Side-chain substitutions in a minibinder against a halobacterial PemK family protein

The target was a PemK family protein from Halobacteria. Its binding site combined a largely hydrophobic patch, formed by the C-terminal helix and nearby strands, with several more polar loops.

Target sequence: MSFPEHGDLIHVDFTPSNDSEPGEFEDPHPAVVVQYTKSDDRAVVVAPVSSRDKQSRSREVRLPGTVDGLDSDSVAILNLITTVSFEGRVRPKGDDSGSWRLGKVPPRKMEEIQEKLELLFRI

Starting binder, 63 residues: QLSPLEFAAILIRKYRRQKEQGEVSRANRQSARQAERDLRENPDATPEQRELGREARRELRRQ

Here is the predicted structure of the unmutated complex.
Amino acid sequence: MSFPEHGDLIHVDFTPSNDSEPGEFEDPHPAVVVQYTKSDDRAVVVAPVSSRDKQSRSREVRLPGTVDGLDSDSVAILNLITTVSFEGRVRPKGDDSGSWRLGKVPPRKMEEIQEKLELLFRI
Amino acid sequence: QLSPLEFAAILIRKYRRQKEQGEVSRANRQSARQAERDLRENPDATPEQRELGREARRELRRQ
């Protein structure tokens, strides 16, 4: 498995590409793959995952801490979806032979993500 | 399951909402540029998606 697939939980570095722009996240975070792009076969669309659930419930999908790759109960933050380059942003977790693929989000939670994205963005 | 073109539309709408609020990140702008390309270059895009892409292209050029 050499590339992220729909529903994968992956490890992503969201740090801005230059020092003059503040980033959404200061450190690498888990992110759930929600789709690929048509024009760039090395990029995926992801929703960042955080244990800090300060967003409204309509913008978030709760992921239990039992999901492989999560340390605690977390949320997928849907208003922060973005496209990331695999080679540019997806990083192994840890310092040994760690993997960038952390786990898989349950299908029921992926359905919930789709439903909330449709509502949030009027699809 | 939402298609890649439907996600391109989502990313463009997200960009436009941030721009309307006066705060557009570089990452969001870059994501919207890629999404606009998806809509422009793919023959399966619906007329609504093509119009959304044309509007986005005009707005991205003003940056």

At the start, the binder's N-terminal loop and helix 1 lay against target residues including Q35, V45, I81, L117, F121 and I123. Helix 2 ran past target T83 and the T37–S39 loop. All structures were modelled, and the binding effects estimated from them were not tested by experiment. Each mutant was made from the running best and compared with it.

1. Q34M changed a helix 2 glutamine that rested against target T37. The mutant's predicted affinity stayed about level with the starting design. Methionine contacted target D40 and T83 and made a backbone hydrogen bond to S39, apparently trading one set of contacts for another of similar worth. It was not carried forward.

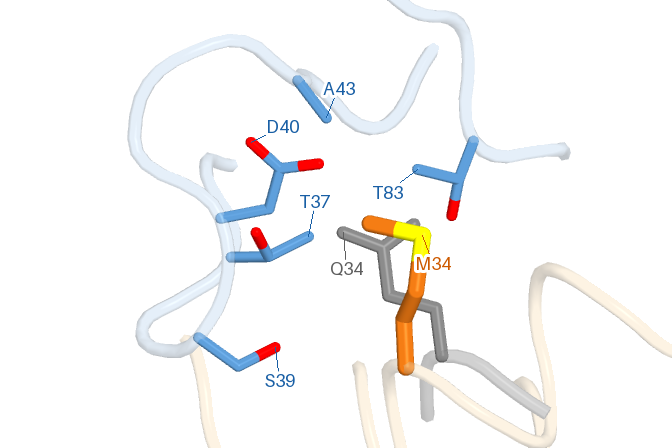
Q34M, with the old side chain in gray, the new one in orange, and target T37, S39, D40 and T83 in blue. In every panel, a dashed line is a polar contact in that particular model; the description keeps to bonds found in a majority of the models.

2. F7E replaced a helix 1 phenylalanine seated among target V34, Q35, V45, I81 and L117. With it in place, the binder was expected to bind far worse. The mutant could not be placed reliably on the target, so its contacts were unknown. Burying a carboxylate among mostly nonpolar groups was the likely cost, and F7 stayed.

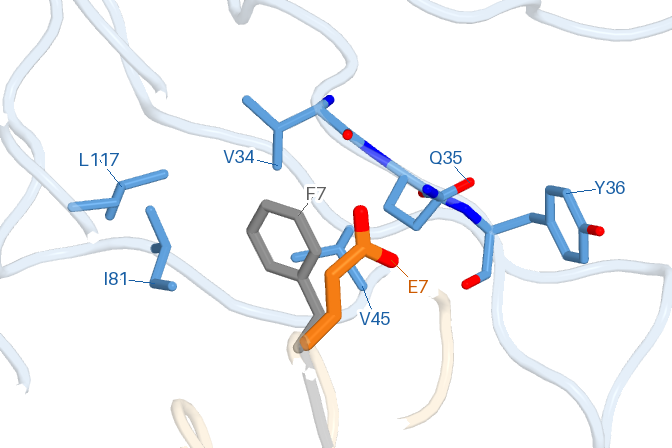
F7E laid onto the earlier design's pose, with target V34, Q35, V45, I81 and L117.

3. Q34Y returned to the glutamine beside target T37. Modelling marked this as a far better binder, and it became the running best. Tyrosine kept T37 and reached target D41, A43 and T83, while binder E41 gained a hydrogen bond to target S39. Since methionine had made little difference, the benefit probably came from a broad, rigid ring with a polar tip, more than from hydrophobicity alone.

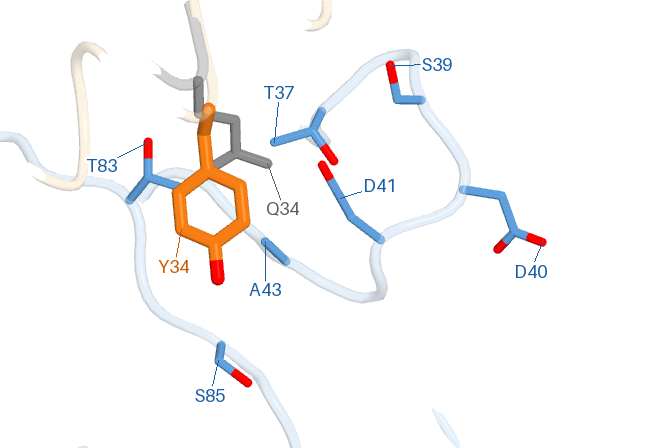
Q34Y with target T37, D41, A43 and T83.

4. D38G removed a helix 2 aspartate that lay against target T37 and K38 and hydrogen-bonded to the K38 and S39 backbone and the S39 side chain. The computed effect on binding was strongly negative. No dependable pose emerged. Glycine could not have supplied those side-chain bonds and may also have loosened the helix, so D38 was retained.

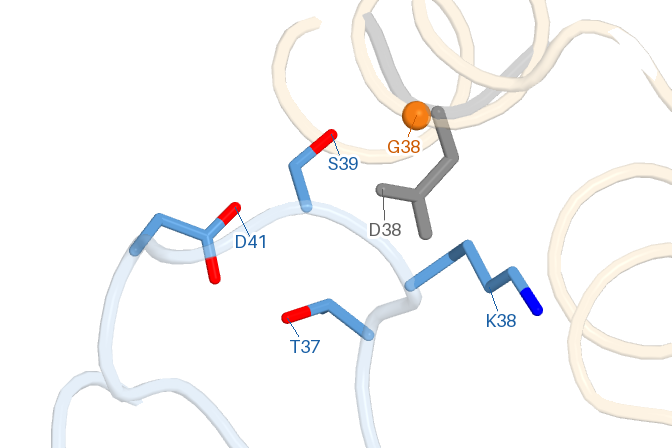
D38G laid onto the earlier design's pose, with target T37, K38, S39 and D41.

5. Q1M altered the binder's first residue, which touched target Q114. The predicted outcome was essentially no change in affinity. Methionine kept Q114 and added target H6, but an extra contact at a presumably mobile chain end seemed to count for little. The running best kept Q1.

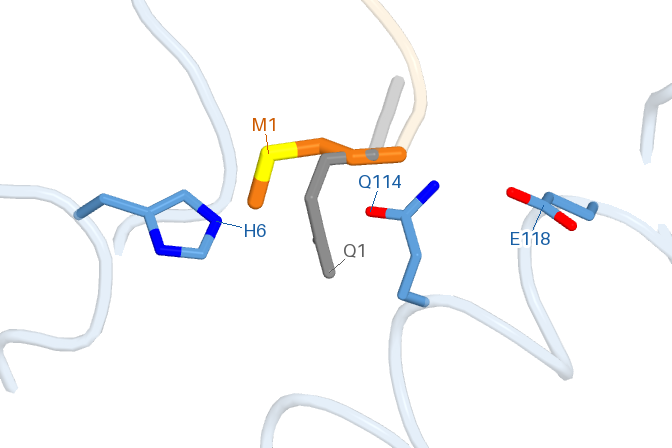
Q1M with target H6, Q114 and E118.

6. D38W again replaced the aspartate bonded to target K38 and S39, which also sat near the like charge of target D41. Predicted affinity sank far below the running best, and the mutant was dropped. Tryptophan found no stable contact, and the bond from binder E41 to target S39 disappeared. With both a tiny and a bulky replacement faring poorly, the aspartate's hydrogen bonds appeared to outweigh any repulsion.

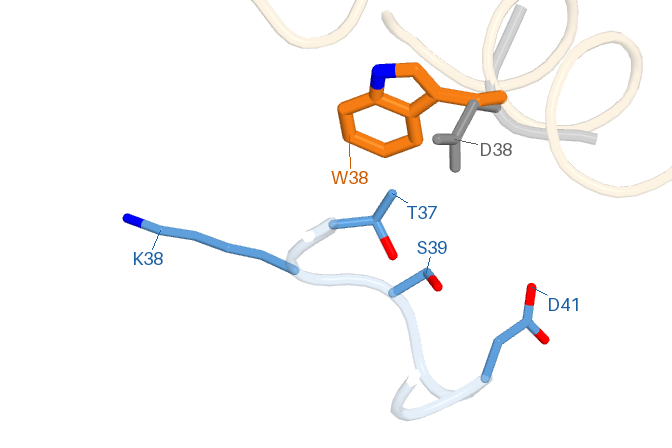
D38W with target T37, K38, S39 and D41.

7. Q1M/E6K paired the substitution beside target Q114 with a charge reversal in helix 1, where E6 only grazed target I123. With both in place, modelled binding was far weaker, and neither was kept. M1 touched target H6, K6 had no consistent partner, and binder L11 lost target V45. Q1M alone had been about neutral, which pointed to E6K. Lysine may have been unfavorable near the positive end of the helix dipole, in an already basic helix.

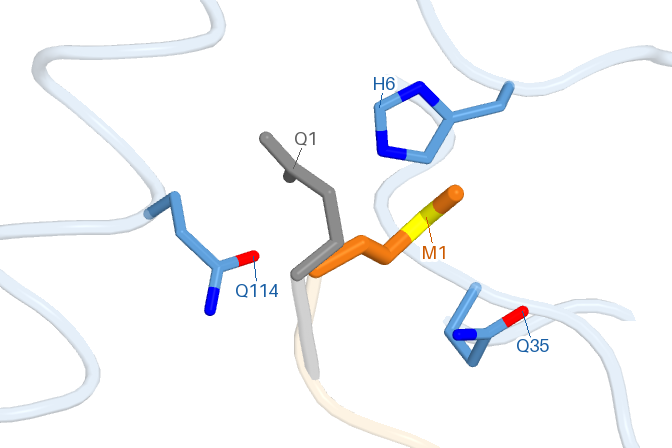
The Q1M substitution of Q1M/E6K, with target H6, Q35 and Q114.

8. Q18K changed a helix 1 glutamine in marginal contact with target E21. The mutant was predicted to be a far worse binder and was set aside. Its placement on the target was uncertain. A lysine near a glutamate might have looked attractive, and the old residue's contacts did not explain the loss.

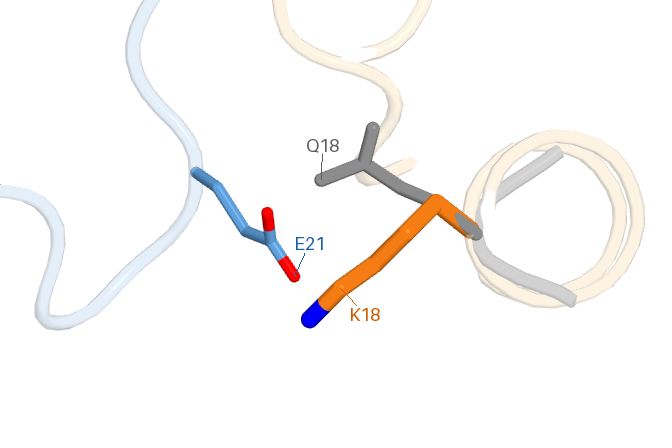
Q18K laid onto the earlier design's pose, with target E21.

9. A27L enlarged a helix 2 alanine that scarcely reached target E24 and T82. The predicted effect on binding was positive, and L27 joined Y34 in the running best. Leucine lay against target F14 and R89. It probably filled space that alanine had left open, as an aromatic ring and an arginine's aliphatic stem both offer surface for nonpolar packing.

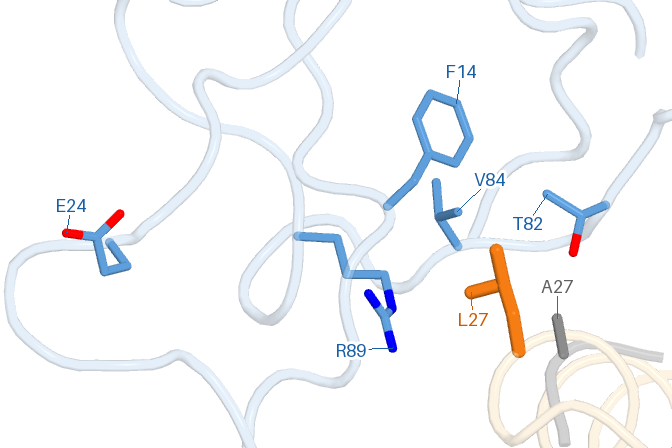
A27L with target F14, E24, T82 and R89.

10. F7I revisited the phenylalanine surrounded by target V34, Q35, V45, I81 and L117. The predicted outcome was a gain of affinity, and I7 was carried forward. Isoleucine retained only Q35 and V45, but binder R13 gained a hydrogen bond to the target F121 backbone, and the binder's N-terminus picked up target H6 and Q114. Although some contacts elsewhere were lost, the smaller residue may have let helix 1 settle better while, unlike glutamate, keeping the patch nonpolar.

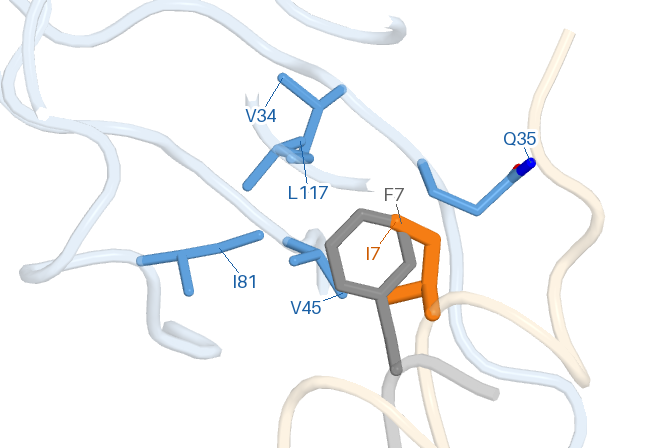
F7I with target V34, Q35, V45, I81 and L117.

11. R13P/N28L altered both helices. In helix 1, R13 leaned on target F121 and bonded to its backbone, while in helix 2, N28 hydrogen-bonded to target T82. Computed affinity fell far below the running best, and the pair was discarded. Neither new residue held a contact, and binder K14 came away from target I81. Lost hydrogen bonds and a proline within a helix were plausible causes, but their shares could not be separated.

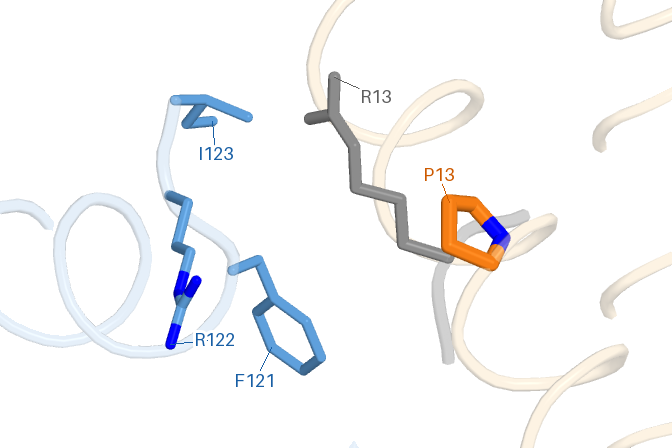
The R13P substitution of R13P/N28L, with target F121, R122 and I123.

12. L2W/V24T changed two loop residues. L2 nestled against target Q114, L117, E118 and I123, with backbone hydrogen bonds to Q35 and Q114, whereas V24 brushed target E21. With this pair, the binder was expected to bind far worse, and neither was adopted. Tryptophan exchanged target I123 for R122 and lost the Q114 bond, while threonine remained peripheral. Binder R13 and N28 also lost their hydrogen bonds. The bulky indole may have shifted the binder, though V24T could not be excluded.

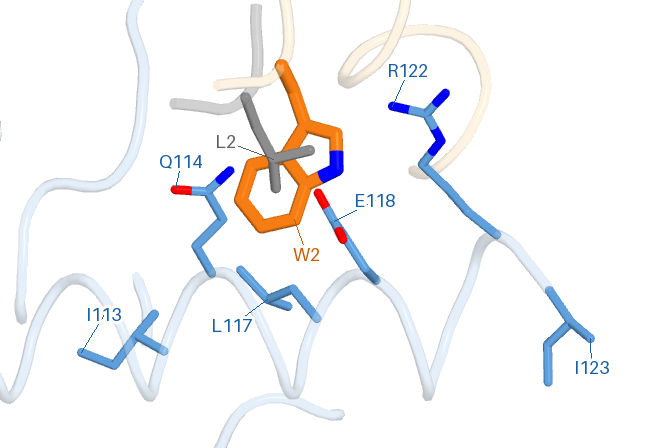
The L2W substitution of L2W/V24T, with target Q114, L117, E118, R122 and I123.

13. L27F put an aromatic ring in place of the helix 2 leucine, which by then sat against target T82 and R89. Modelling indicated a far worse binder, so leucine stayed. Phenylalanine contacted target F14 and R89, but hydrogen bonds from binder R13, K14 and N28 were lost. The ring seemed to fit only at the expense of contacts along both helices.

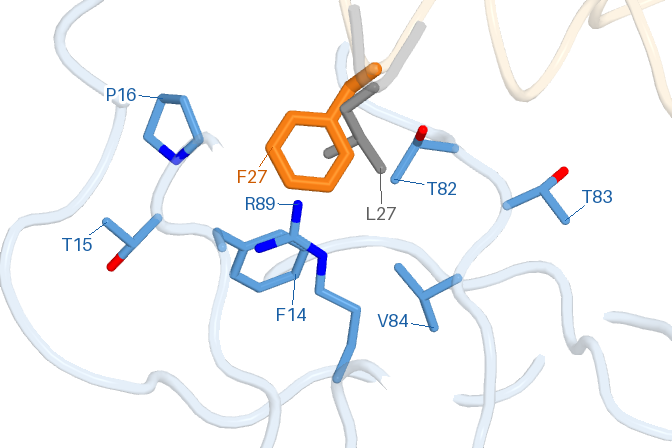
L27F with target F14, T82, V84 and R89.

14. K14V/R26E replaced two basic residues. In helix 1, K14 lay along target L80, I81 and F121 and bonded to the I81 backbone, and in helix 2, R26 formed a salt bridge with target D19. The computed effect on binding was positive, and both substitutions entered the running best. Valine kept only F121, and E26 made a backbone hydrogen bond to target E21. Binder L11, Y34 and D38 gained contacts with target T82, S39 and T37, respectively. Closer seating or reduced positive charge might have helped, but neither substitution was tried alone.

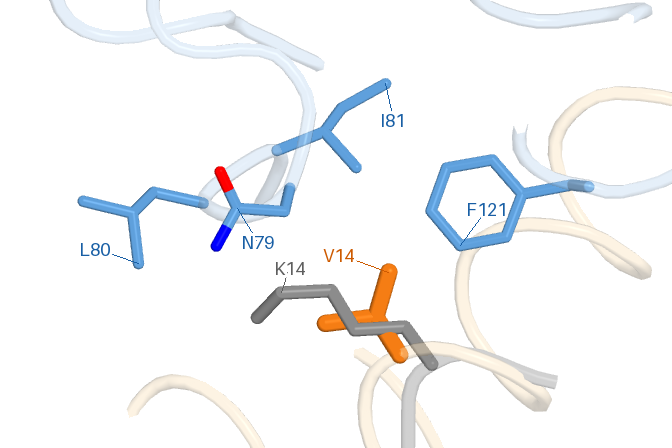
The K14V substitution of K14V/R26E, with target N79, L80, I81 and F121.

15. L27W exchanged the leucine beside target T82 and R89 for tryptophan. The predicted outcome was a large loss of affinity, and L27 was retained. The indole contacted target F14, V84 and R89 and bonded to the F14 backbone, yet binder L11 and N28 both lost target T82. As with phenylalanine, a large ring probably displaced neighbouring interactions worth more than those it added.

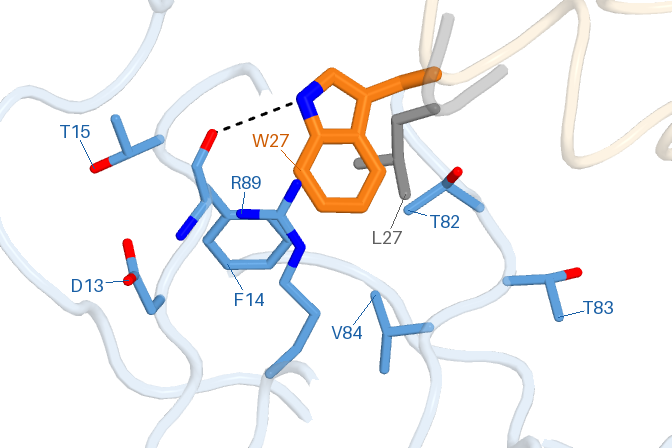
L27W with target F14, T82, V84 and R89.

16. R13G removed the helix 1 arginine that rested on target F121 and hydrogen-bonded to its backbone. Predicted affinity dropped far below the running best, which kept R13. Glycine made no lasting contact, and no other contacts were lost. This suggested that the arginine mattered in itself, although glycine's low helix propensity may have contributed.

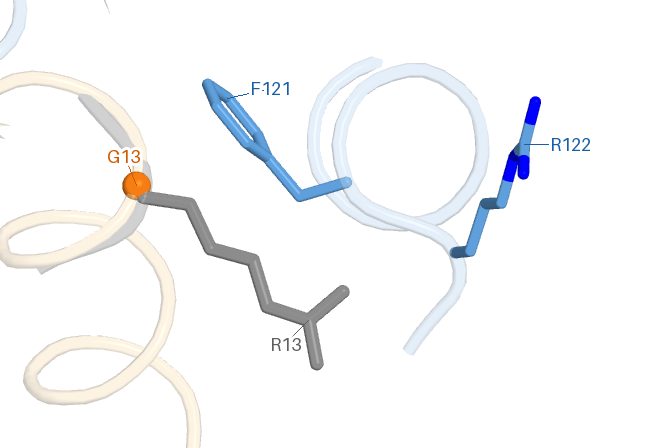
R13G with target F121 and R122.

17. S3E changed the loop serine just before helix 1, which lightly touched target Q35. With glutamate there, the binder was expected to bind far worse, and the substitution was not kept. E3 remained just as peripheral, while binder I10 lost target L117 and binder D38 lost its bond to target T37. Local contacts offered no explanation, though the serine may have capped the start of the helix.

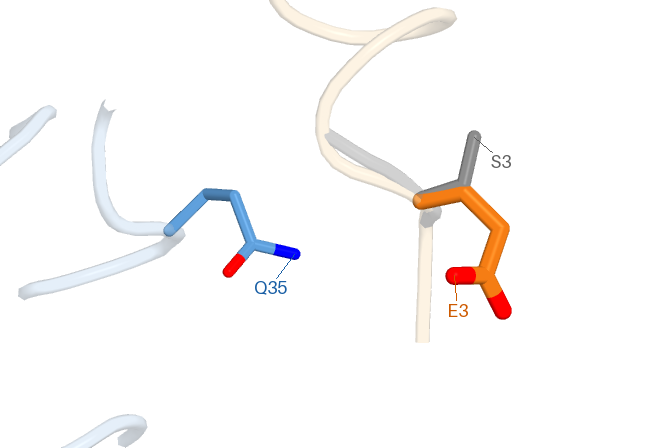
S3E with target Q35.

The best design overall was mutant 14, which carried F7I/K14V/R26E/A27L/Q34Y. It was predicted to bind far better than the starting design, and its interface was modelled with confidence.

Final binder: QLSPLEIAAILIRVYRRQKEQGEVSELNRQSARYAERDLRENPDATPEQRELGREARRELRRQ

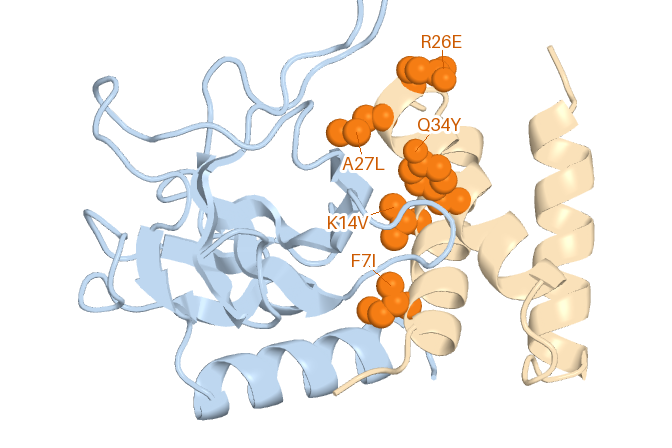
The final complex, with the target in pale blue, the binder in pale orange, and side chains that differ from the start as orange spheres.

Against the target's hydrophobic patch, the predictions favored medium-sized aliphatic side chains. Binder L2, I7, I10, L11 and V14 together covered target V45, I81, L117, F121 and I123, and position 7 preferred isoleucine to phenylalanine, with glutamate far behind. At the edge of this patch, binder R13 and R17 bonded to the backbone of target F121 and L120, respectively, though only R13 was probed.

On helix 2, the predictions favored tyrosine at position 34, between target T83 and the S39–D40 loop, and aspartate at 38 to hydrogen-bond with target T37–S39. Position 27 did best with leucine, larger than alanine but less bulky than an aromatic residue. The small polar side chains of binder N28 and S31 bonded to target T82 and T83, and binder V14 and E26 were supported only as a pair.

The models disfavored replacing binder R13 or D38, placing aromatic rings at 27 and, less certainly, placing tryptophan at 2. They also disfavored S3E, Q18K and probably E6K, so lightly contacting positions were not free to take a new charge. Added contacts at one residue were a poor guide to predicted affinity, which seemed to depend on how both helices sat on the target.